The target is the putative cytosolic iron-sulfur protein assembly protein CIAO1-like protein of Smittium culicis, or possibly one domain of it. Its site takes in a stretch of β-strand, parts of nearby strands, a short helix and several loops. The binder is a 113-residue nanobody, and both chains are numbered sequentially, without an antibody numbering scheme.

Target sequence: MCKLTEIQVLTGHEGQVWKVRWNPAGDRLLSCSGDKSIRLWAPLNPSILKQIHSPPSRKDSGWTCLFNLDNAHKRAVRHVCFEPTSGQVFASASFDGTCAIWDQNYSKGS

Starting binder: DVQLVESGGGLVQPGGSLRLSCAASESIPRYEAMAWYRQGPGEQRELVAVIPIDEPNIYADSVKGRFTISRDNAKNMVYLLMSNLRPEDTAVYYCNRVYATPWGQGTQVTVSS

Folding the sequences together gives this model.
Amino acid sequence: MCKLTEIQVLTGHEGQVWKVRWNPAGDRLLSCSGDKSIRLWAPLNPSILKQIHSPPSRKDSGWTCLFNLDNAHKRAVRHVCFEPTSGQVFASASFDGTCAIWDQNYSKGS
Amino acid sequence: DVQLVESGGGLVQPGGSLRLSCAASESIPRYEAMAWYRQGPGEQRELVAVIPIDEPNIYADSVKGRFTISRDNAKNMVYLLMSNLRPEDTAVYYCNRVYATPWGQGTQVTVSS
Repeated sequence: MCKLTEIQVLTGHEGQVWKVRWNPAGDRLLSCSGDKSIRLWAPLNPSILKQIHSPPSRKDSGWTCLFNLDNAHKRAVRHVCFEPTSGQVFASASFDGTCAIWDQNYSKGS
Repeated sequence: DVQLVESGGGLVQPGGSLRLSCAASESIPRYEAMAWYRQGPGEQRELVAVIPIDEPNIYADSVKGRFTISRDNAKNMVYLLMSNLRPEDTAVYYCNRVYATPWGQGTQVTVSS
């Protein structure tokens, strides 16, 4: 095994993080938690954000929470997954006995 | 089918101020990082400001200290307060979720001496 380096710790969930999933393109990360929420994470990098700088408290952060669905389910969210082709939609599963399908309304050209 | 509508642009002299507004048809601003972008004449669209979920706001160097992004989740509104405007701030300004499409019509800001 090659050398492992921790790049970033993603904070914000207020309970156990049960699952993380990459989108098909590998530029988004989905997480779900016992806090009943679903978060989407993405890098804010210079090639997309030509002239933006982080505030001092975030100067070395590459990954940012793009959304937090803190009312996605009535109980813990145990699983999430992206639709495997485009990643335009994702599904969630919860101890509340439901599955939900979520549309991010991103560009269809990906 | 969420719609984002930009408004508040206009003609202003250098050193002036404007507040741009972005009205959302749903409570998207409560749950998602929101951003203002701009596209100057003959230029590519560039990111100007981001208001994340749980993190400090992020600004392009060219506007830092002059522009302030904010939101009012109760009204489903996002704002860009622009002060000390310069001719190079002339552009069509758009609001959107970070990395999202499609784009609205935007609102024109023209700063001329």

Every structure and outcome here rests on computed predictions of the interface, with nothing measured. Each trial mutates the incumbent, the best binder so far, and is compared with it.

## Trial 1: D54Q/E55H

D54Q/E55H removes two acids from CDR2. Asp54 forms a salt bridge with the target's Arg39, while Glu55 pairs with its Arg58 and rests against its Thr64. Taken together, the mutations appear to disfavor predicted binding. The variant cannot be placed reliably on the target. Lost charge pairing is a plausible cause, though the two mutations cannot be separated.

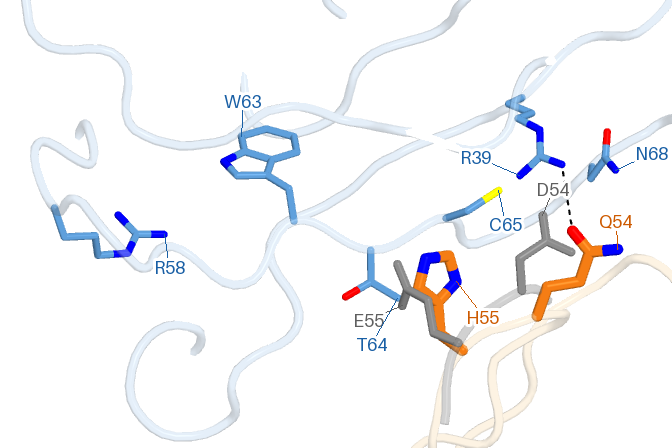
D54Q/E55H near Arg39, Arg58 and Thr64, with old side chains in gray, new ones in orange and target residues in blue. The close-ups each come from a single predicted structure, whose polar contacts are dashed; the text counts only contacts that most of the models share.

## Trial 2: V98A

V98A shortens a CDR3 side chain that lies against the target's Leu66. With alanine here, the binder is predicted to be far poorer than the incumbent. No dependable binding geometry emerges, suggesting that a methyl group is too small to cover the greasy leucine.

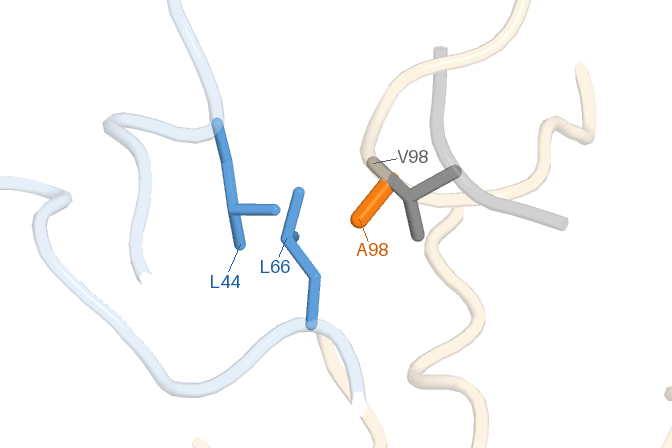
V98A with the target's Leu44 and Leu66.

## Trial 3: P52D/D54S

P52D/D54S alters CDR2 at Pro52, which grazes the target's Arg58 and Thr64, and at Asp54, the partner of its Arg39. For modelled binding, the pair is very harmful, and the docking becomes uncertain. An acid at 52 apparently cannot stand in for the one at 54, or the loop may need proline's rigidity.

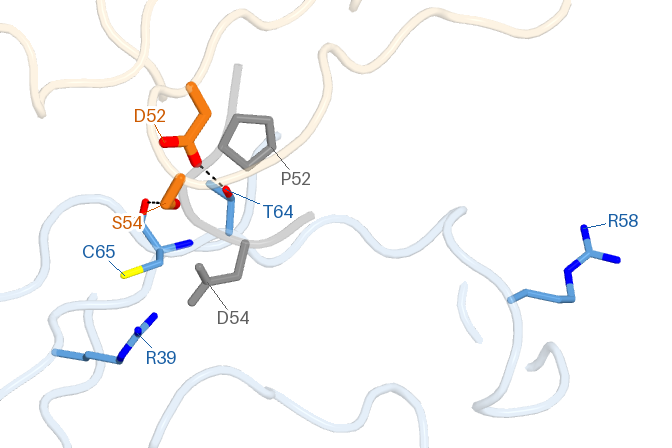
P52D/D54S with the target's Arg39, Arg58 and Thr64.

## Trial 4: E32D

E32D trims a methylene from Glu32 of CDR1, which leans on the target's Phe67. Following this mutation, the complex shows essentially unchanged predicted binding. Asp32 hydrogen-bonds to the target's Tyr106, and binder residues 55 and 99 gain hydrogen bonds, but the binder's Arg30 loses its salt bridge to the target's Asp70. Gains and losses may cancel, and Glu32 stays.

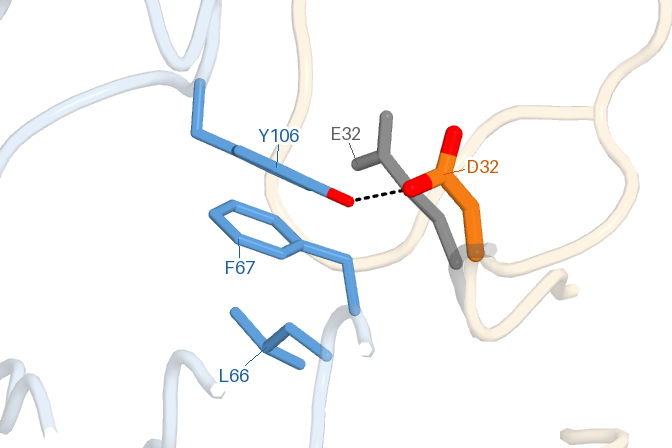
E32D with the target's Phe67 and Tyr106.

## Trial 5: P52L/Y59R

P52L/Y59R replaces the lightly touching Pro52 along with Tyr59, whose backbone hydrogen-bonds to that of the target's His53. Consider this pair, which is predicted to worsen binding greatly. The complex has no trustworthy arrangement. Proline has now been lost in two poor variants, hinting at a role in shaping CDR2, but each carries a second mutation.

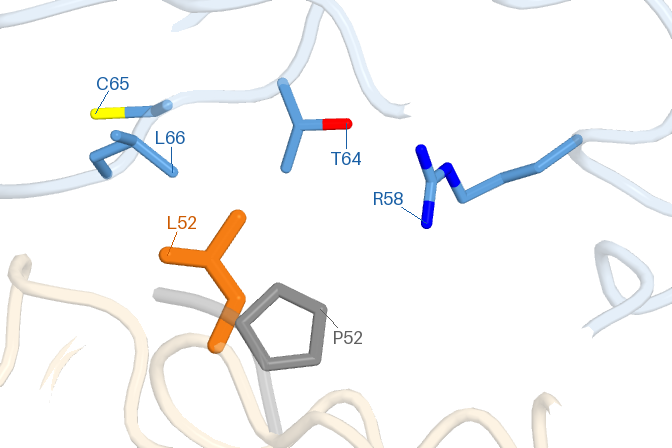
P52L laid onto the earlier design's pose, with the target's Arg58, Thr64 and Leu66.

## Trial 6: Y99F/T101G

Y99F/T101G changes two CDR3 residues. Tyr99 nestles among the target's Arg28, Leu44, Ile48 and Leu66 and hydrogen-bonds to its Pro43 backbone, whereas Thr101 only brushes its Asn105 and Ser107. Following these mutations, the binder is expected to bind less tightly, and its position is unresolved. The missing tyrosine hydroxyl may be responsible, or glycine may loosen the loop.

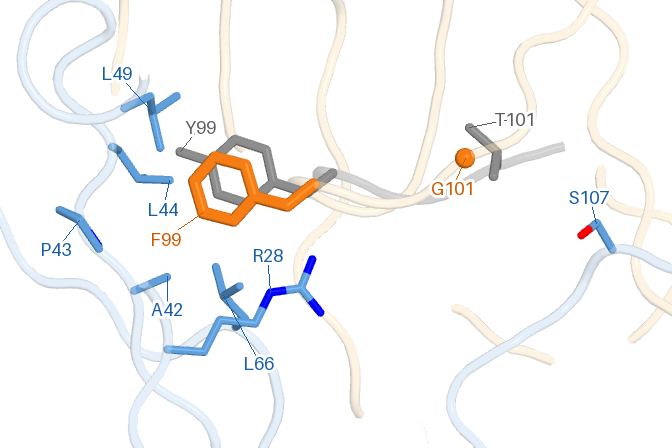
Y99F/T101G with the target's Arg28, Pro43, Leu44, Leu66 and Ser107.

## Trial 7: T101Y

T101Y puts a large ring in place of Thr101, at the fringe of the target's Asn105 and Ser107. Taken on its own, it appears neutral for predicted binding. Tyr101 lies along the target's Ser107, Lys108 and Gly109, and the binder's Ile58 meets the target's Leu44. Contact with a polar, probably mobile chain end seems to be worth little, and Thr101 stays.

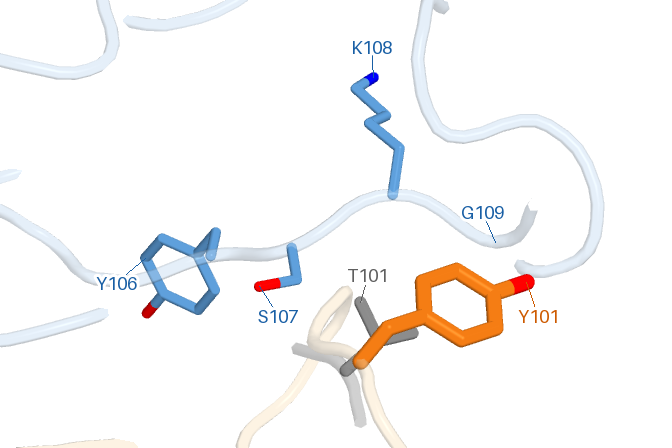
T101Y with target residues Tyr106 through Gly109.

## Trial 8: D54W/E55V

D54W/E55V substitutes hydrophobic side chains for the acids that pair with the target's Arg39 and Arg58. The result is predicted to be a much poorer binder than the incumbent, with no settled placement. Neither new residue can balance an arginine's charge, and tryptophan may also crowd the site.

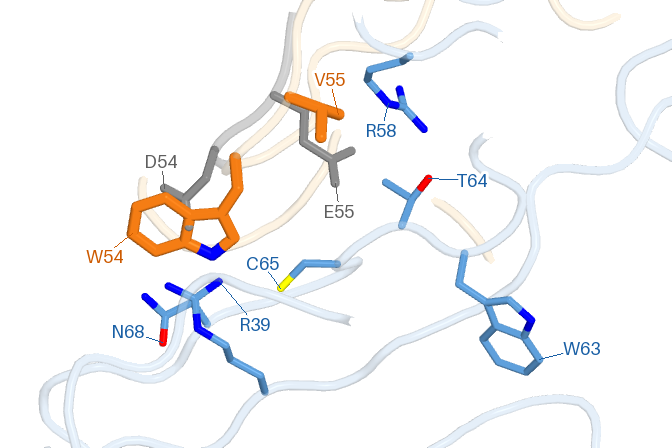
D54W/E55V laid onto the earlier design's pose, with the target's Arg39, Arg58 and Thr64.

## Trial 9: V50Q/I58K

V50Q/I58K changes Val50, which has no consistent target contact, and Ile58, which sits against the target's Ile52, Pro55 and Arg58. For computed binding, the pair is severely harmful, leaving the binder's orientation in doubt. Lysine would bring positive charge to a partly nonpolar patch beside an arginine, though glutamine could equally disturb the nanobody itself.

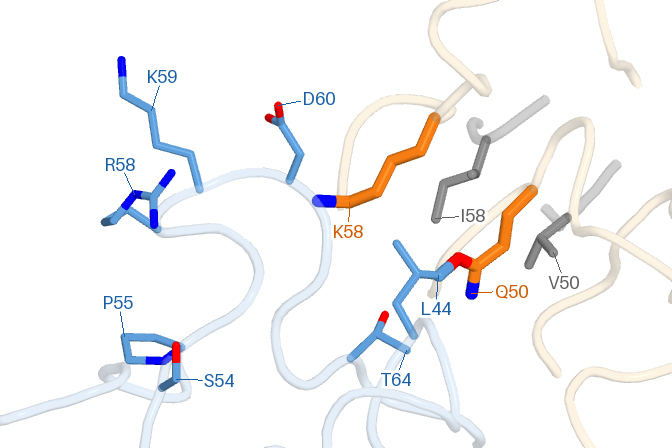
V50Q/I58K with the target's Leu44, Pro55 and Arg58.

## Trial 10: Y99V

Y99V swaps the ring that reaches the target's Arg28, Pro43, Leu44, Ile48 and Leu66 for a short, branched side chain. Following this mutation, the complex shows greatly impaired predicted binding and no reliable geometry. Valine presumably can neither span the pocket nor supply the hydroxyl's hydrogen bond.

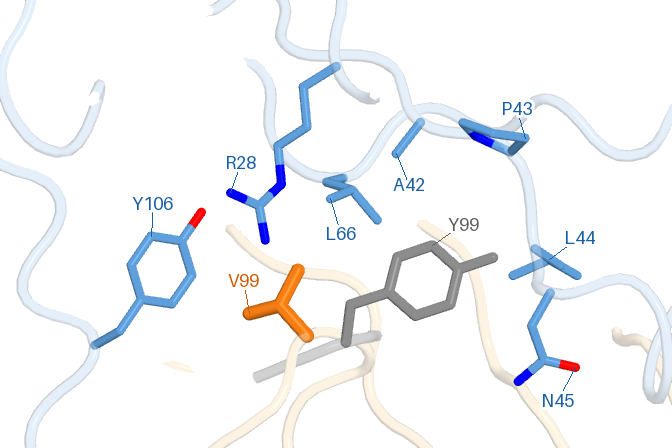
Y99V with the target's Arg28, Pro43, Leu44 and Leu66.

## Trial 11: A33T

A33T enlarges Ala33 of CDR1, which touches the target's Leu66 and pairs with it backbone to backbone. Consider this mutation, which tends to improve modelled binding. Thr33 keeps both interactions and adds a hydrogen bond to the backbone of the target's Cys65, plausibly securing the strand pairing. Elsewhere, the binder's Glu55 gains a hydrogen bond to the target's Thr64, and its Tyr31 leaves the target's Leu69. The variant becomes the incumbent.

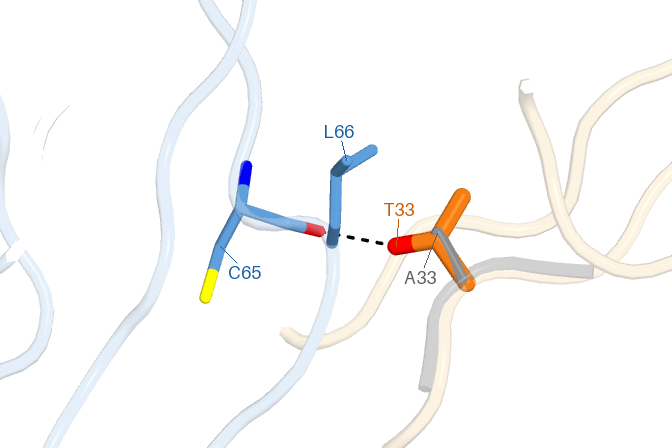
A33T with the target's Cys65 and Leu66.

## Trial 12: Y59D

Y59D replaces Tyr59, which in this incumbent only skims the target's Ile52. Following the mutation, the binder is expected to bind about as tightly as before. Asp59 makes only glancing contact with the target's Gln51 and Ile52, so this side chain seems to contribute little. Tyr59 is retained.

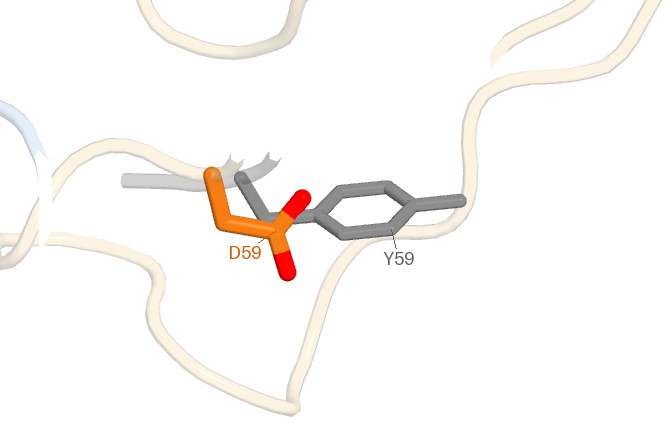
Y59D, with no target residue close enough to be drawn.

## Trial 13: Y99W

Y99W enlarges Tyr99, now lodged against the target's Arg28, Ala42, Pro43, Asn45 and Leu66 and hydrogen-bonded to the backbone at Pro43 and Asn45. Taken on its own, it appears to disfavor predicted binding. The binder shifts, and Trp99 lies instead against the target's Leu44, Ile48, Ile52, Ser54 and Pro55, without those hydrogen bonds. The indole probably does not fit where the phenol did.

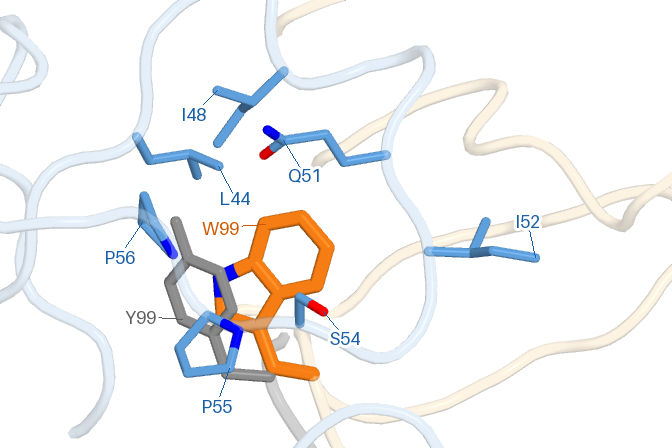
Y99W with the target's Leu44, Ile48, Ile52 and Pro55.

## Trial 14: I58L/V98L

I58L/V98L places leucine at Ile58, now only just reaching the target's Leu44, and at Val98, which contacts its Leu66. This binder is predicted to be better than the incumbent, and takes its place. Leu58 settles against the target's Ile52 and Leu98 stays on its Leu66, while the binder's Tyr31 and Glu32 regain the target's Leu69 and Phe67. Snugger hydrophobic packing is a likely reason, but neither mutation can be credited alone.

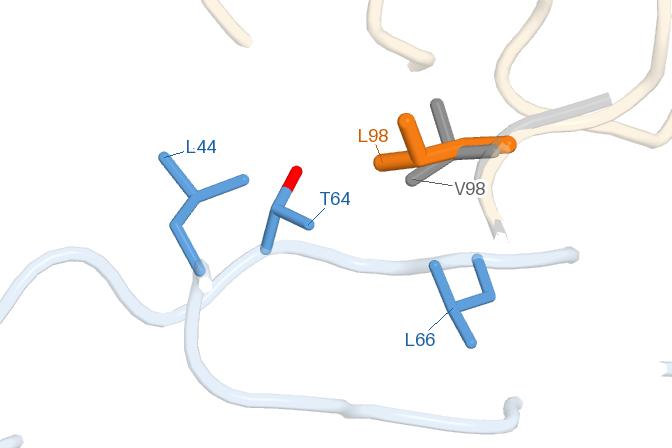
V98L with the target's Leu44, Thr64 and Leu66.

## Trial 15: T33A

T33A restores alanine at Thr33, which bonds to the target's backbone at Cys65 and Leu66 and touches the Leu66 side chain. For predicted binding, the reversal is inconsequential. Ala33 loses the Cys65 bond but keeps the rest, and the binder's Thr101 gains a backbone bond to the target's Asn105. Threonine's advantage seems to depend on context, perhaps mattering less with the new leucines present. Thr33 is kept.

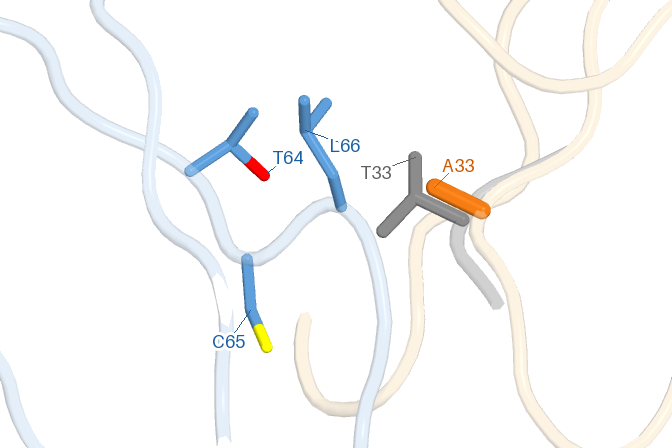
T33A with the target's Thr64, Cys65 and Leu66.

## Trial 16: E32F

E32F exchanges an acid for an aromatic ring at Glu32, which touches the target's Phe67 and hydrogen-bonds to its Tyr106. Following this mutation, the complex shows improved modelled binding. Phe32 gives up the hydrogen bond and packs against both target rings, which probably suit a flat, nonpolar neighbor better than a carboxylate. This variant is the new incumbent.

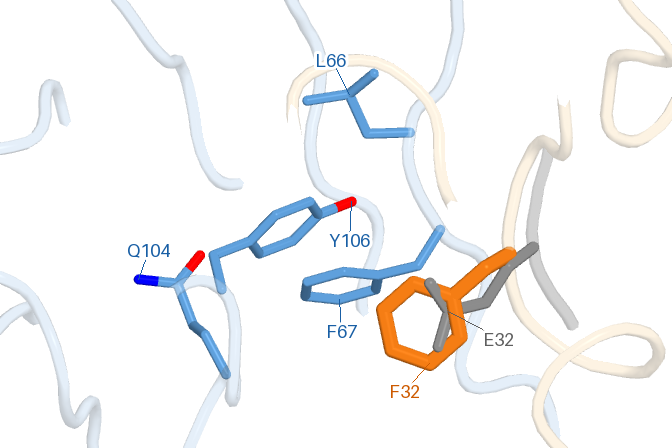
E32F with the target's Phe67 and Tyr106.

## Trial 17: P102S

P102S alters Pro102 of CDR3, in faint contact with the target's Ser107 and Lys108. Consider this mutation, which tends to leave predicted binding alone. Ser102 still grazes Ser107, and the binder's Ile53 slips off the target's Phe67. The position seems too peripheral to matter much, and Pro102 remains.

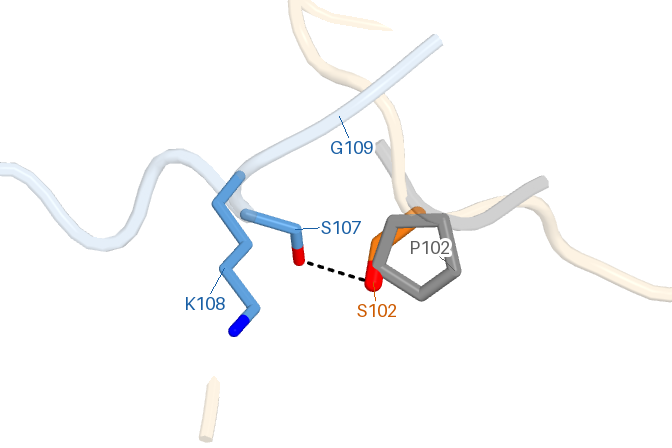
P102S with the target's Ser107, Lys108 and Gly109.

## Trial 18: F32I

F32I substitutes a branched aliphatic side chain for the ring packed against the target's Phe67 and Tyr106. Following this mutation, the binder is expected to bind far less tightly. Ile32 scarcely reaches either ring. The binder's Arg30 also loses the target's Asp70, and its Tyr31 loses Leu69 and Asn71. Hydrophobicity alone is apparently insufficient. Since acids were tolerated here in earlier designs, isoleucine's branched shape may be what unsettles CDR1.

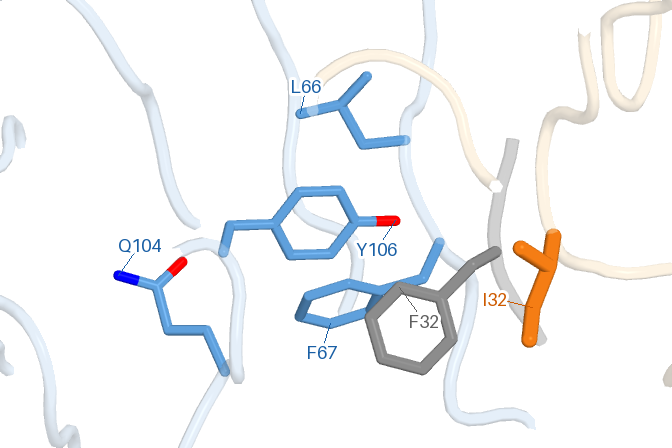
F32I with the target's Leu66, Phe67 and Tyr106.

## Trial 19: L98I/Y99G

L98I/Y99G changes Leu98, on the target's Leu66, and Tyr99, which contacts its Ala42, Ile48 and Leu66 and bonds to its backbone at Pro43 and Asn45. Taken together, the mutations appear to disfavor predicted binding. Ile98 still meets Leu66, but Gly99 only brushes the target's Arg28 and Tyr106. The vacated pocket is the likelier cause, although the pair does not isolate it.

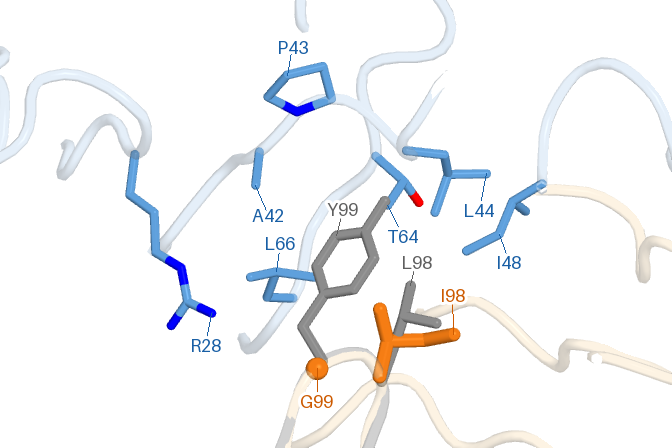
L98I/Y99G with the target's Ala42, Pro43, Ile48 and Leu66.

## What the target asks of a binder

The best design overall comes from trial 16 and carries E32F/A33T/I58L/V98L. Its interface is modelled with confidence, and it is predicted to bind far better than the starting nanobody.

Final binder: DVQLVESGGGLVQPGGSLRLSCAASESIPRYFTMAWYRQGPGEQRELVAVIPIDEPNLYADSVKGRFTISRDNAKNMVYLLMSNLRPEDTAVYYCNRLYATPWGQGTQVTVSS

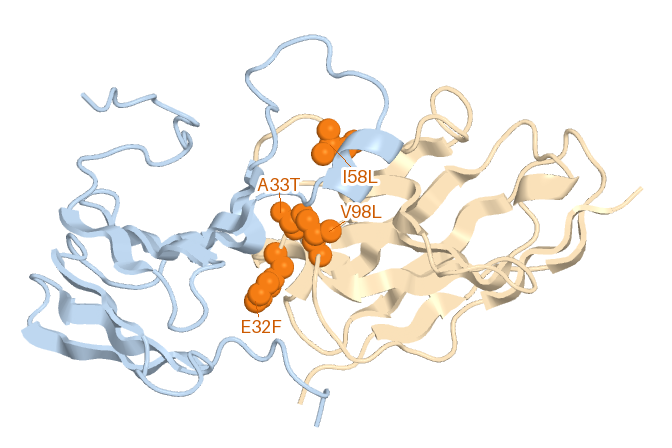
The final complex, with the target in pale blue, the binder in pale orange and the side chains that differ from the start as orange spheres.

The predictions favor a binder that pairs its CDR1 backbone with the target's strand, through Tyr31 to Asn68 and residue 33 to Leu66, with Arg30 reaching the target's Asp70. Position 33 accepts alanine or threonine, the latter helping in one background. Position 32 does best with phenylalanine against the target's Phe67 and Tyr106.

In CDR3, position 98 needs an aliphatic side chain larger than alanine to cover the target's Leu66. Position 99 favors tyrosine, which combines packing with hydrogen bonds to the target's backbone, and every variant lacking it fares worse.

In CDR2, the predictions favor leucine at 58 against the target's Ile52, together with Pro52 and an acid at 54 facing the target's Arg39, though all were tested only in paired mutations. The case for Glu55 is weaker, since it ends up near the like charge of the target's Asp60.

The changes to avoid are isoleucine at 32, alanine at 98, smaller or larger rings and side chains at 99, and stripping CDR2 of its acids. Binder positions 59, 101 and 102 tolerate the single substitutions tried, but offer no predicted gain.